# Designing a minibinder against an archaeal AAA+ ATPase

The target was an AAA+ ATPase domain-containing protein from a Nitrososphaerales archaeon, possibly represented here by a single domain.

Target sequence: MPRLQIKDLFGKRVVITGEVGTGKTRLLSKLIDEAALAYDSKVAVLDLAPEVQINPNTTVGASVKTYCKHLNQVNYLRPKVIYAPRVQGRNKEEVLNLASKNASTIEPLLVSLTSTPPDILFIDDLTIYLQAGKIDLLTTLISKVRTFIATAYKGKVLLDDKGSGLSELEDNMLKYLLNDSKLNILEVPL

Its site combined the loop from Glu19 to Gly23, strands bearing Val52, Ile54 and Val60, helical residues including Arg26, Tyr67 and Val87, and a loop running from Val157 to Lys162. A 63-residue minibinder met this surface with its N-terminus and its first and third helices.

Starting design: QIPEELLEEFLYILVAAMMKGDPKKMEELYDEYEEKMKELGDEEFLQKLKDVFEYVMEEYRNQ

Here is the predicted structure of the unmutated complex.
Amino acid sequence: MPRLQIKDLFGKRVVITGEVGTGKTRLLSKLIDEAALAYDSKVAVLDLAPEVQINPNTTVGASVKTYCKHLNQVNYLRPKVIYAPRVQGRNKEEVLNLASKNASTIEPLLVSLTSTPPDILFIDDLTIYLQAGKIDLLTTLISKVRTFIATAYKGKVLLDDKGSGLSELEDNMLKYLLNDSKLNILEVPL
Amino acid sequence: QIPEELLEEFLYILVAAMMKGDPKKMEELYDEYEEKMKELGDEEFLQKLKDVFEYVMEEYRNQ
């Protein structure tokens, strides 16, 4: 796992990218815990990571709640439901509909954060919003935050989207965000 | 690689095989990931792997 420490990231904007199973959420969680202990900073965590409930006893999907020890010391925000559109959508129409539902449930939280920006903003997983979200709402929020750290999917495993085009759109939006010269986002690939 | 990460990887690769309509590949993936999960020695996650496989196989059968 790359050696990143929160103290080296203050005043920077970072997106940690990688394939499923490479430890993005675990690394973000380490940084969240370090930030929570830095007593002079307002920390917000927007948790967008899908958790797919397979049956009453089985849930799949990593969450910062799994790894973080100090989450109760930050402003933790999570929509009540976050879908995994490429997993849960049975056809291309359902994949797109689930992505759109995610964007709709996430948007109010972005607006709230923009109204009262934290000193440090964490987002896990940025890609879930990029699928169908309004990029200008996201870039506006990021521009108002001094320290920004997020995870995003970048890989080959999730490219099959049942013909919906979601995967190409998601990738294009991530590239657009990472190349925004005003935001100066540093990509950290895992 | 830890069990949570392996389980997530398995779900997505299995769904990809389902979408290609390749049930033989789905069975091969289960065997491969079951062996990997056994090497980690975590019985709770072995059961979760089986649950994921049955969930995606049921989705396949219902198409």

Nothing was assayed, so all structures and effects on binding are model predictions. Each mutant was made from the working design, the best found up to that point, and compared with it. All mutations were in the binder.

## The N-terminus and first helix

A16T, the model said, greatly weakened the interface. Ala16 in helix 1 had only grazed the target's Val157 and Asp160, and the mutant could not be docked reliably. Threonine is β-branched and a poorer helix former, which may have mattered, but the contacts offered no explanation.

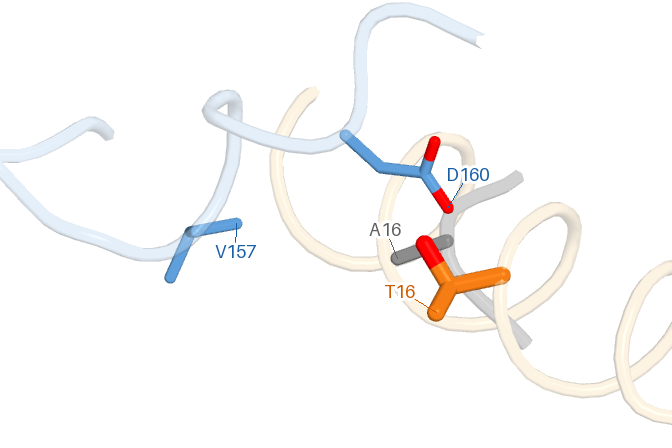
A16T near target Val157 and Asp160, with the old side chain gray, the new one orange and target residues blue. Only one of the repeated predictions is pictured each time, with dashes for its possible hydrogen bonds; the text follows the consensus of the predictions, so the two can differ.

Versus the working design, the I2T/E9R mutant was probably the stronger binder. In the N-terminal loop, Ile2 had rested against the target's Arg26 and Tyr67; threonine stayed against Arg26 and hydrogen-bonded to Tyr67. In helix 1, Arg9 kept the contact Glu9 had made with target Val20 and added a hydrogen bond to its backbone. Either new bond could have helped, and both mutations were carried forward.

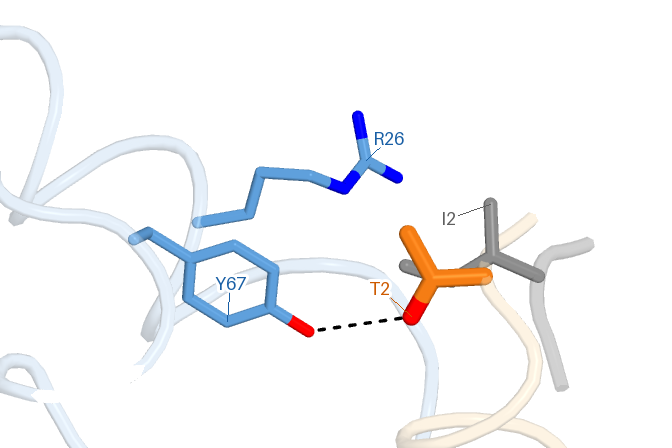
I2T beside target Arg26 and Tyr67.

The Y12R mutant was predicted to lose affinity. Tyr12 in helix 1 lay against the target's Val20, Val87 and Leu158, and arginine reached the same residues. A flexible, charged side chain presumably suited this hydrophobic patch less well than a ring.

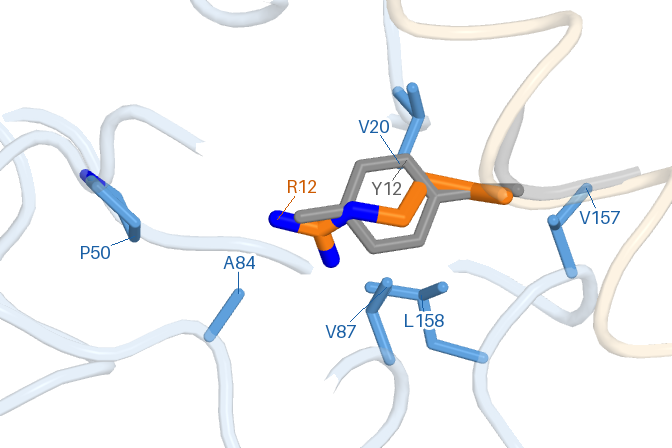
Y12R among target Val20, Val87, Leu158 and their neighbors.

Applied to the working design, E8D strongly disfavored predicted binding. Glu8 in helix 1 had lain against target Val20 and Val60, whereas the shorter aspartate formed a salt bridge with Arg26 in a shifted pose. Binder residues 13, 15 and 16 gained contacts, but Thr2 lost Arg26 and Tyr67, and Leu7 lost Val60. The new interactions apparently did not repay those losses.

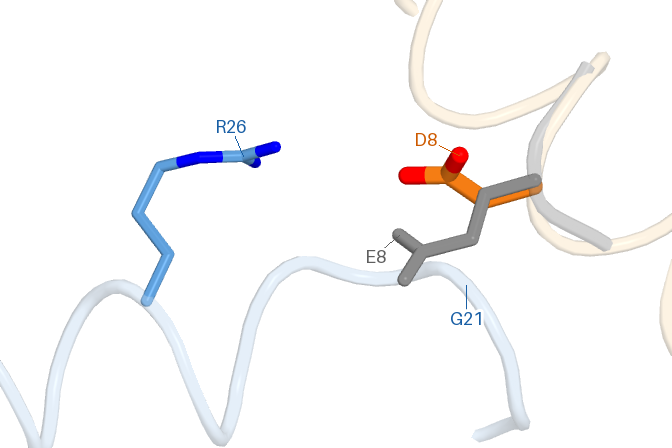
E8D near target Gly21 and Arg26, with the old binder superimposed on the new pose.

## Helix 1 along the target's strands and loops

With E5I and L11Y installed, the binder was expected to be inferior. Ile5 still touched target Gly21 but could not reproduce Glu5's salt bridge with Arg26. Leu11 had contacted target Val52, Val60 and Val87, while tyrosine here met Ile54 and Val60. This mutant alone could not show which mutation was responsible.

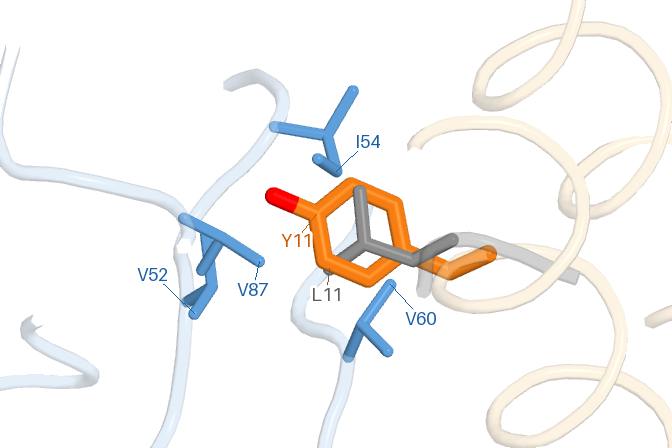
L11Y in the E5I/L11Y mutant, with target Val52, Ile54, Val60 and Val87.

After L11Y alone, predicted binding improved. Tyrosine retained all of leucine's partners and added Ile54, so the larger ring probably covered this hydrophobic surface more fully. Binder Glu8 also reached target Gly61. The comparison implicated E5I in the preceding loss, and L11Y joined the working design.

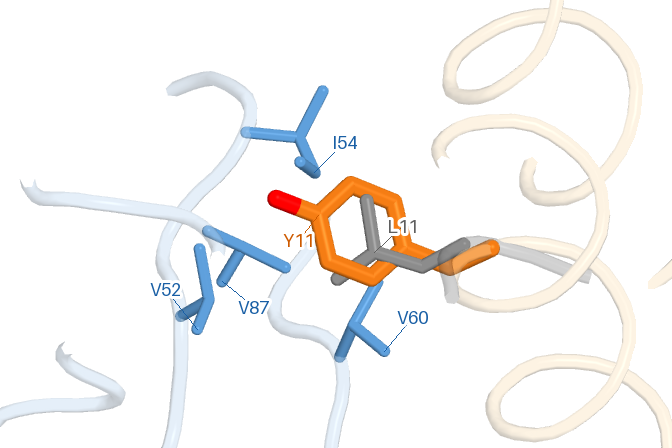
L11Y with target Val52, Ile54, Val60 and Val87.

The model indicated that V15Y strengthened the interface. Val15, a helical turn farther along, had contacted only target Val87. Tyrosine kept that contact, extended to Lys162, and hydrogen-bonded to both Lys162 and the Val87 backbone. A long ring with a polar tip seemed well matched to this border between nonpolar and polar surface, and V15Y was retained.

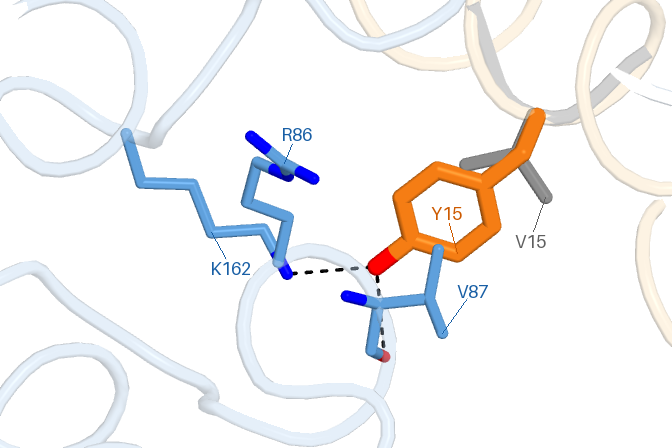
V15Y beside target Arg86, Val87 and Lys162.

Compared with the working design, the E8K/A16L mutant was probably the weaker binder. Lys8 preserved the contacts with target Val20 and Val60 but lost Gly61. Leu16, despite its bulk, only brushed Val157 and Asp160, and binder Met19 lost contact with Asp160. The cost could not be assigned to either mutation.

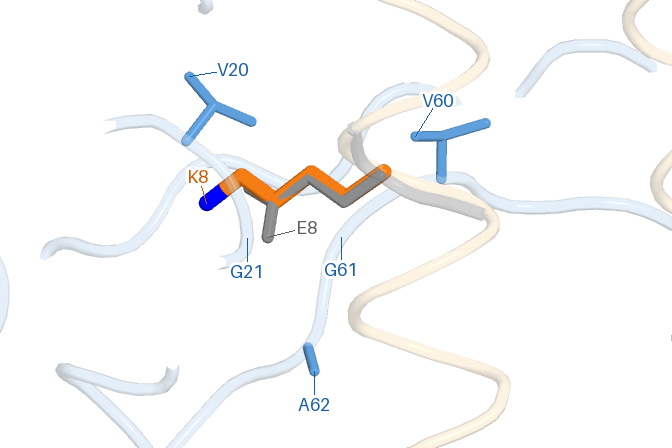
E8K near target Val20, Val60, Gly61 and their neighbors.

The E4N/R9Q mutant was predicted to keep about the same affinity and was not adopted. Near the start of helix 1, Glu4 had rested on target Thr66, which asparagine only skimmed. Glutamine preserved Arg9's hydrogen bond to the Val20 backbone, suggesting that position 9 did not need a positive charge.

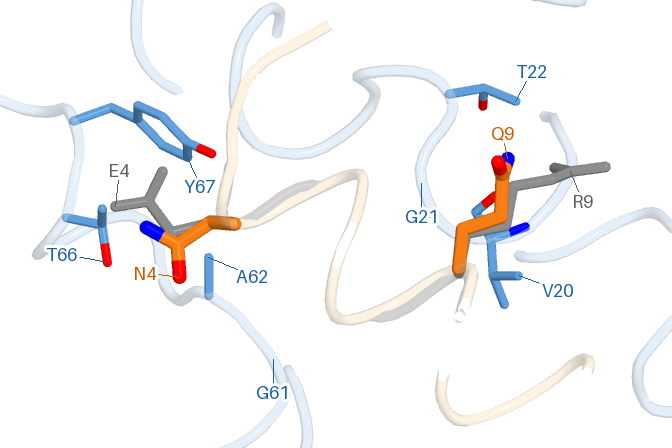
R9Q and E4N with target residues including Val20, Thr66 and Tyr67.

## The face toward Val20, Arg26 and Leu158

In the working design, Y12H was computed to be roughly binding-neutral, and tyrosine stayed. Histidine gave up target Val87 but held Val20 and Leu158. Since arginine had reached the full patch and fared worse, a flat ring seemed to matter more than reach.

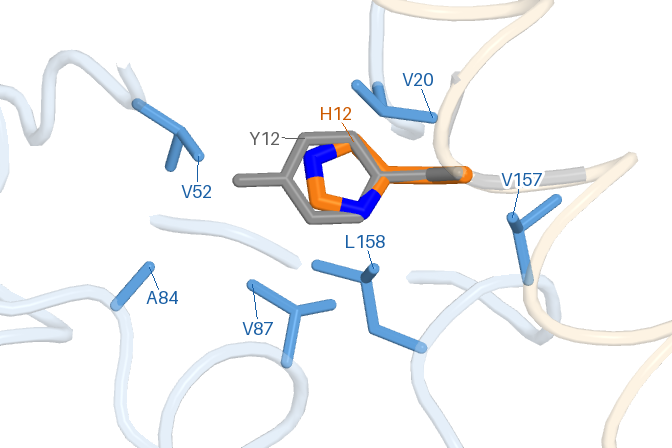
Y12H among target Val20, Val87, Leu158 and nearby residues.

With T2I and Y12S installed, the binder was expected to be far inferior. Ile2 still lay against target Arg26 and Tyr67 but could not hydrogen-bond to the latter. Ser12 touched only Val20, abandoning Val87 and Leu158, and binder Glu4, Glu8 and Lys48 also lost interactions. Removing the ring was a plausible cause, although its effect was not separated from that of T2I.

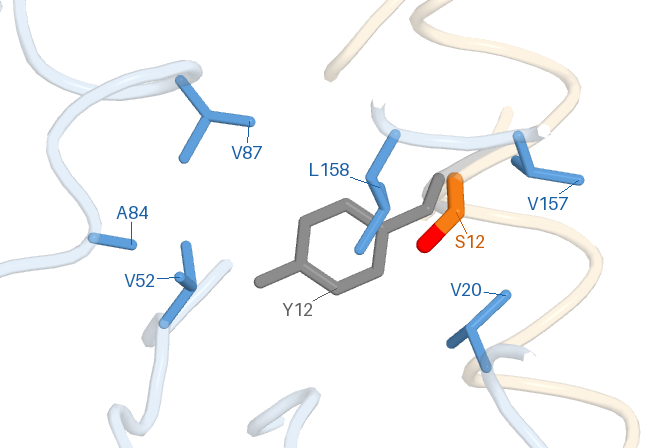
Y12S with target residues including Val20, Val87 and Leu158.

After I13F and K48A, predicted binding was essentially unchanged, and neither was kept. Ile13 in helix 1 had scarcely reached target Val157, whereas phenylalanine lay against Glu19, Val20 and Val157. In helix 3, alanine lost Lys48's hydrogen bond to the target's Asn57 backbone and most of its contact with Thr58. A gain and a loss may have cancelled, or both may have been unimportant.

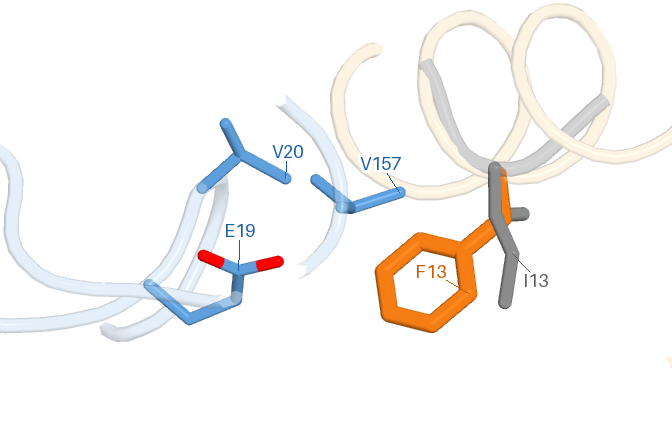
I13F beside target Glu19, Val20 and Val157.

According to the model, E5D weakened the interface. Aspartate maintained both the contact with target Gly21 and the salt bridge with Arg26, yet binder Thr2 lost its hydrogen bond to Tyr67, Glu4 lost Thr66, and Glu8 lost Gly61. Charge alone was apparently insufficient: glutamate's extra methylene may have let the bridge form without disturbing its neighbors.

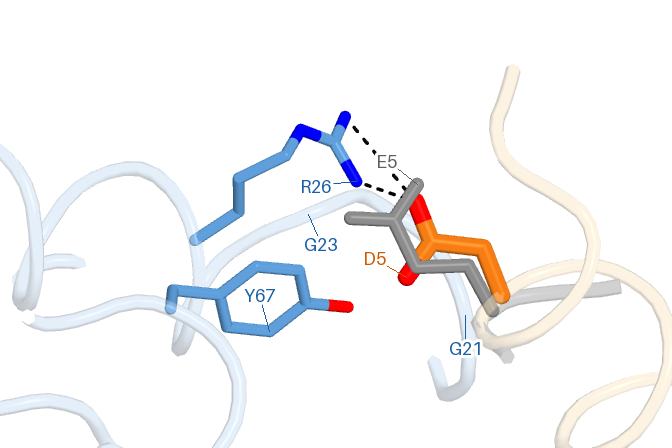
E5D near target Gly21, Gly23, Arg26 and Tyr67.

## Where helices 1 and 3 met the target

Against the working design, the D51K mutant was probably about as good a binder, and it was set aside. Asp51 in helix 3 had hydrogen-bonded to target Asn55 and Thr58. Lysine made only glancing contact, and binder Lys48 lost its bond to Asn57 as well. These peripheral hydrogen bonds seemed to contribute little, perhaps because water could replace them.

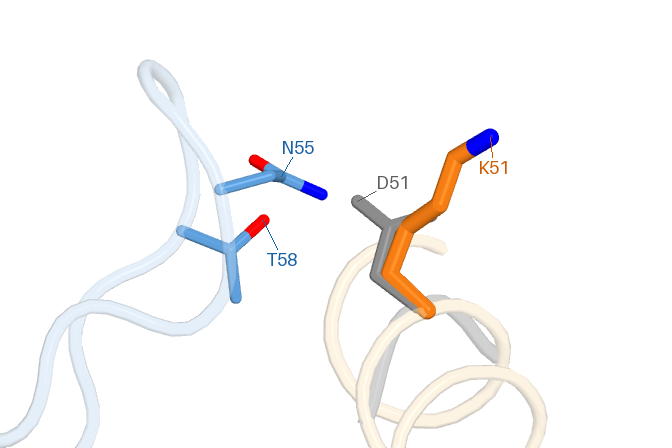
D51K beside target Asn55 and Thr58.

The Y11D mutant was predicted to lose a great deal of affinity. Tyr11 had covered target Ile54, Val60 and Val87, and with aspartate the model found no dependable binding arrangement. A short, charged side chain was probably a poor substitute on a surface that had accepted leucine and preferred tyrosine.

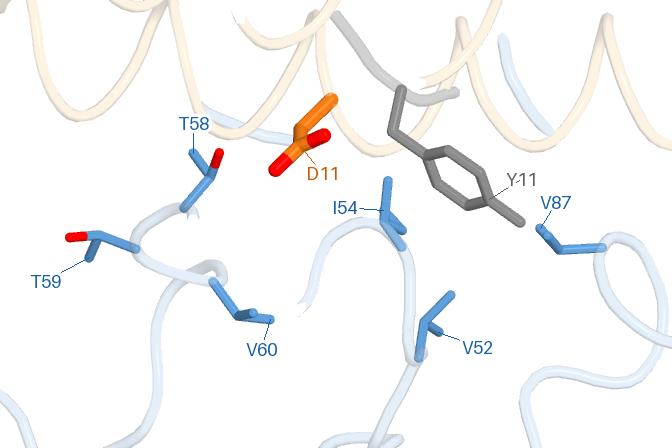
Y11D with target residues including Ile54, Val60 and Val87.

Introduced into the working design, Y55F was about neutral for predicted binding and was not retained. Phenylalanine rested on target Ile54 from helix 3 just as tyrosine had, so the hydroxyl appeared dispensable.

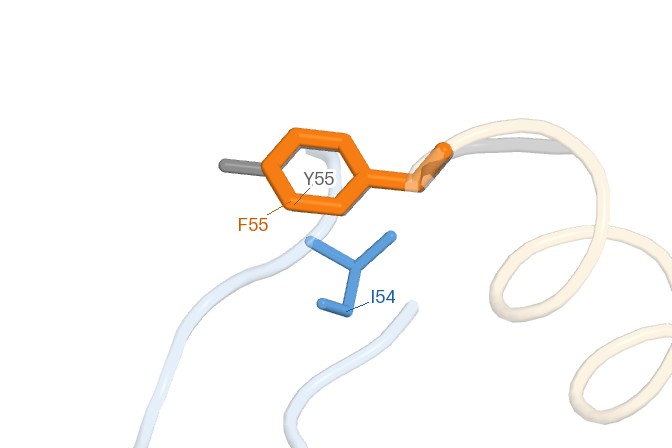
Y55F against target Ile54.

With R9Y installed, the binder was expected to be roughly equivalent, so arginine remained. Tyrosine exchanged the hydrogen bond to the target's Val20 backbone for contact with Glu19, Val20 and Val157, while binder Leu7 lost Val60 and Lys48 lost its bond to Asn57. Even that backbone bond at position 9 seemed replaceable.

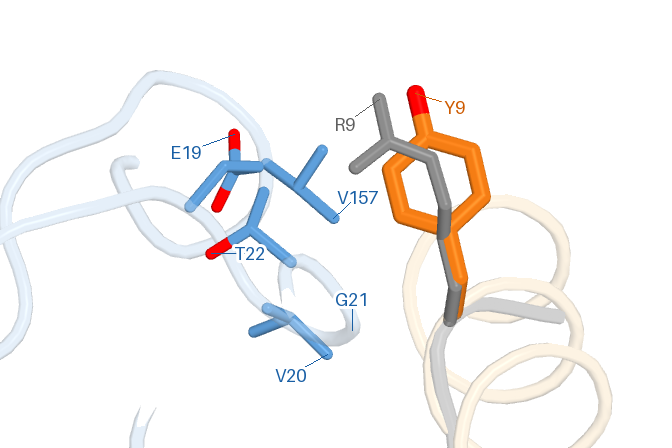
R9Y with target residues including Glu19, Val20 and Val157.

Following Y55Q, predicted binding was little changed, and the mutation was not adopted. Glutamine still lay against target Ile54, suggesting that this contact did not require a ring.

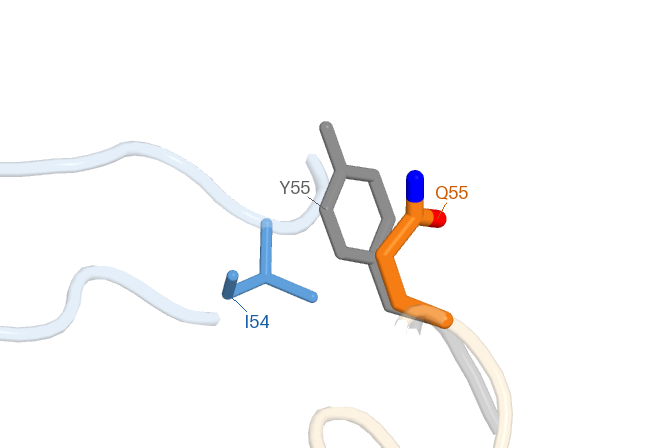
Y55Q against target Ile54.

## The complete interface

The best design carried I2T, E9R, L11Y and V15Y. It was predicted to bind far better than the starting design, and its interface was modelled with confidence.

Final design: QTPEELLERFYYILYAAMMKGDPKKMEELYDEYEEKMKELGDEEFLQKLKDVFEYVMEEYRNQ

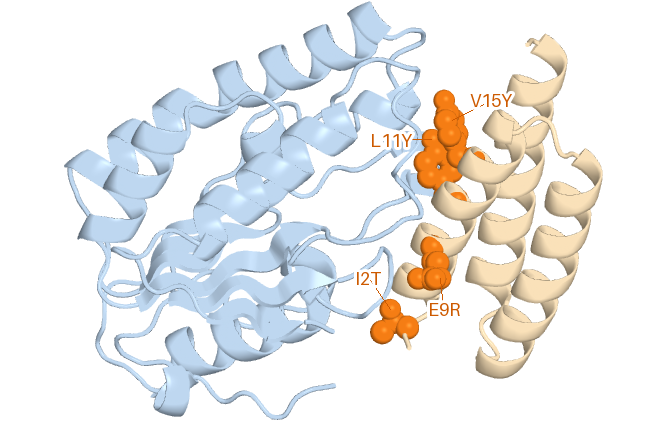
The final complex, with the target pale blue, the binder pale orange and side chains that differ from the start shown as orange spheres.

Against this target, the predictions favored an interface carried by aromatic residues on helix 1. They preferred tyrosine at binder position 11, over target Ile54, Val60 and Val87; tyrosine or histidine at 12, against Val20 and Leu158; and tyrosine at 15, hydrogen-bonding to Lys162 and the Val87 backbone. Glutamate was preferred at binder position 5, paired with target Arg26, and at 8, along Val20 and Val60. Threonine at 2 offered a hydrogen bond to target Tyr67, though its benefit was never isolated.

The predictions disfavored aspartate at 11, arginine at 12, shortening either of those glutamates, and threonine in place of Ala16. Isoleucine at 5 and probably serine at 12 were also best avoided. Binder positions 9, 51 and 55 tolerated quite different side chains and appeared to offer the most freedom.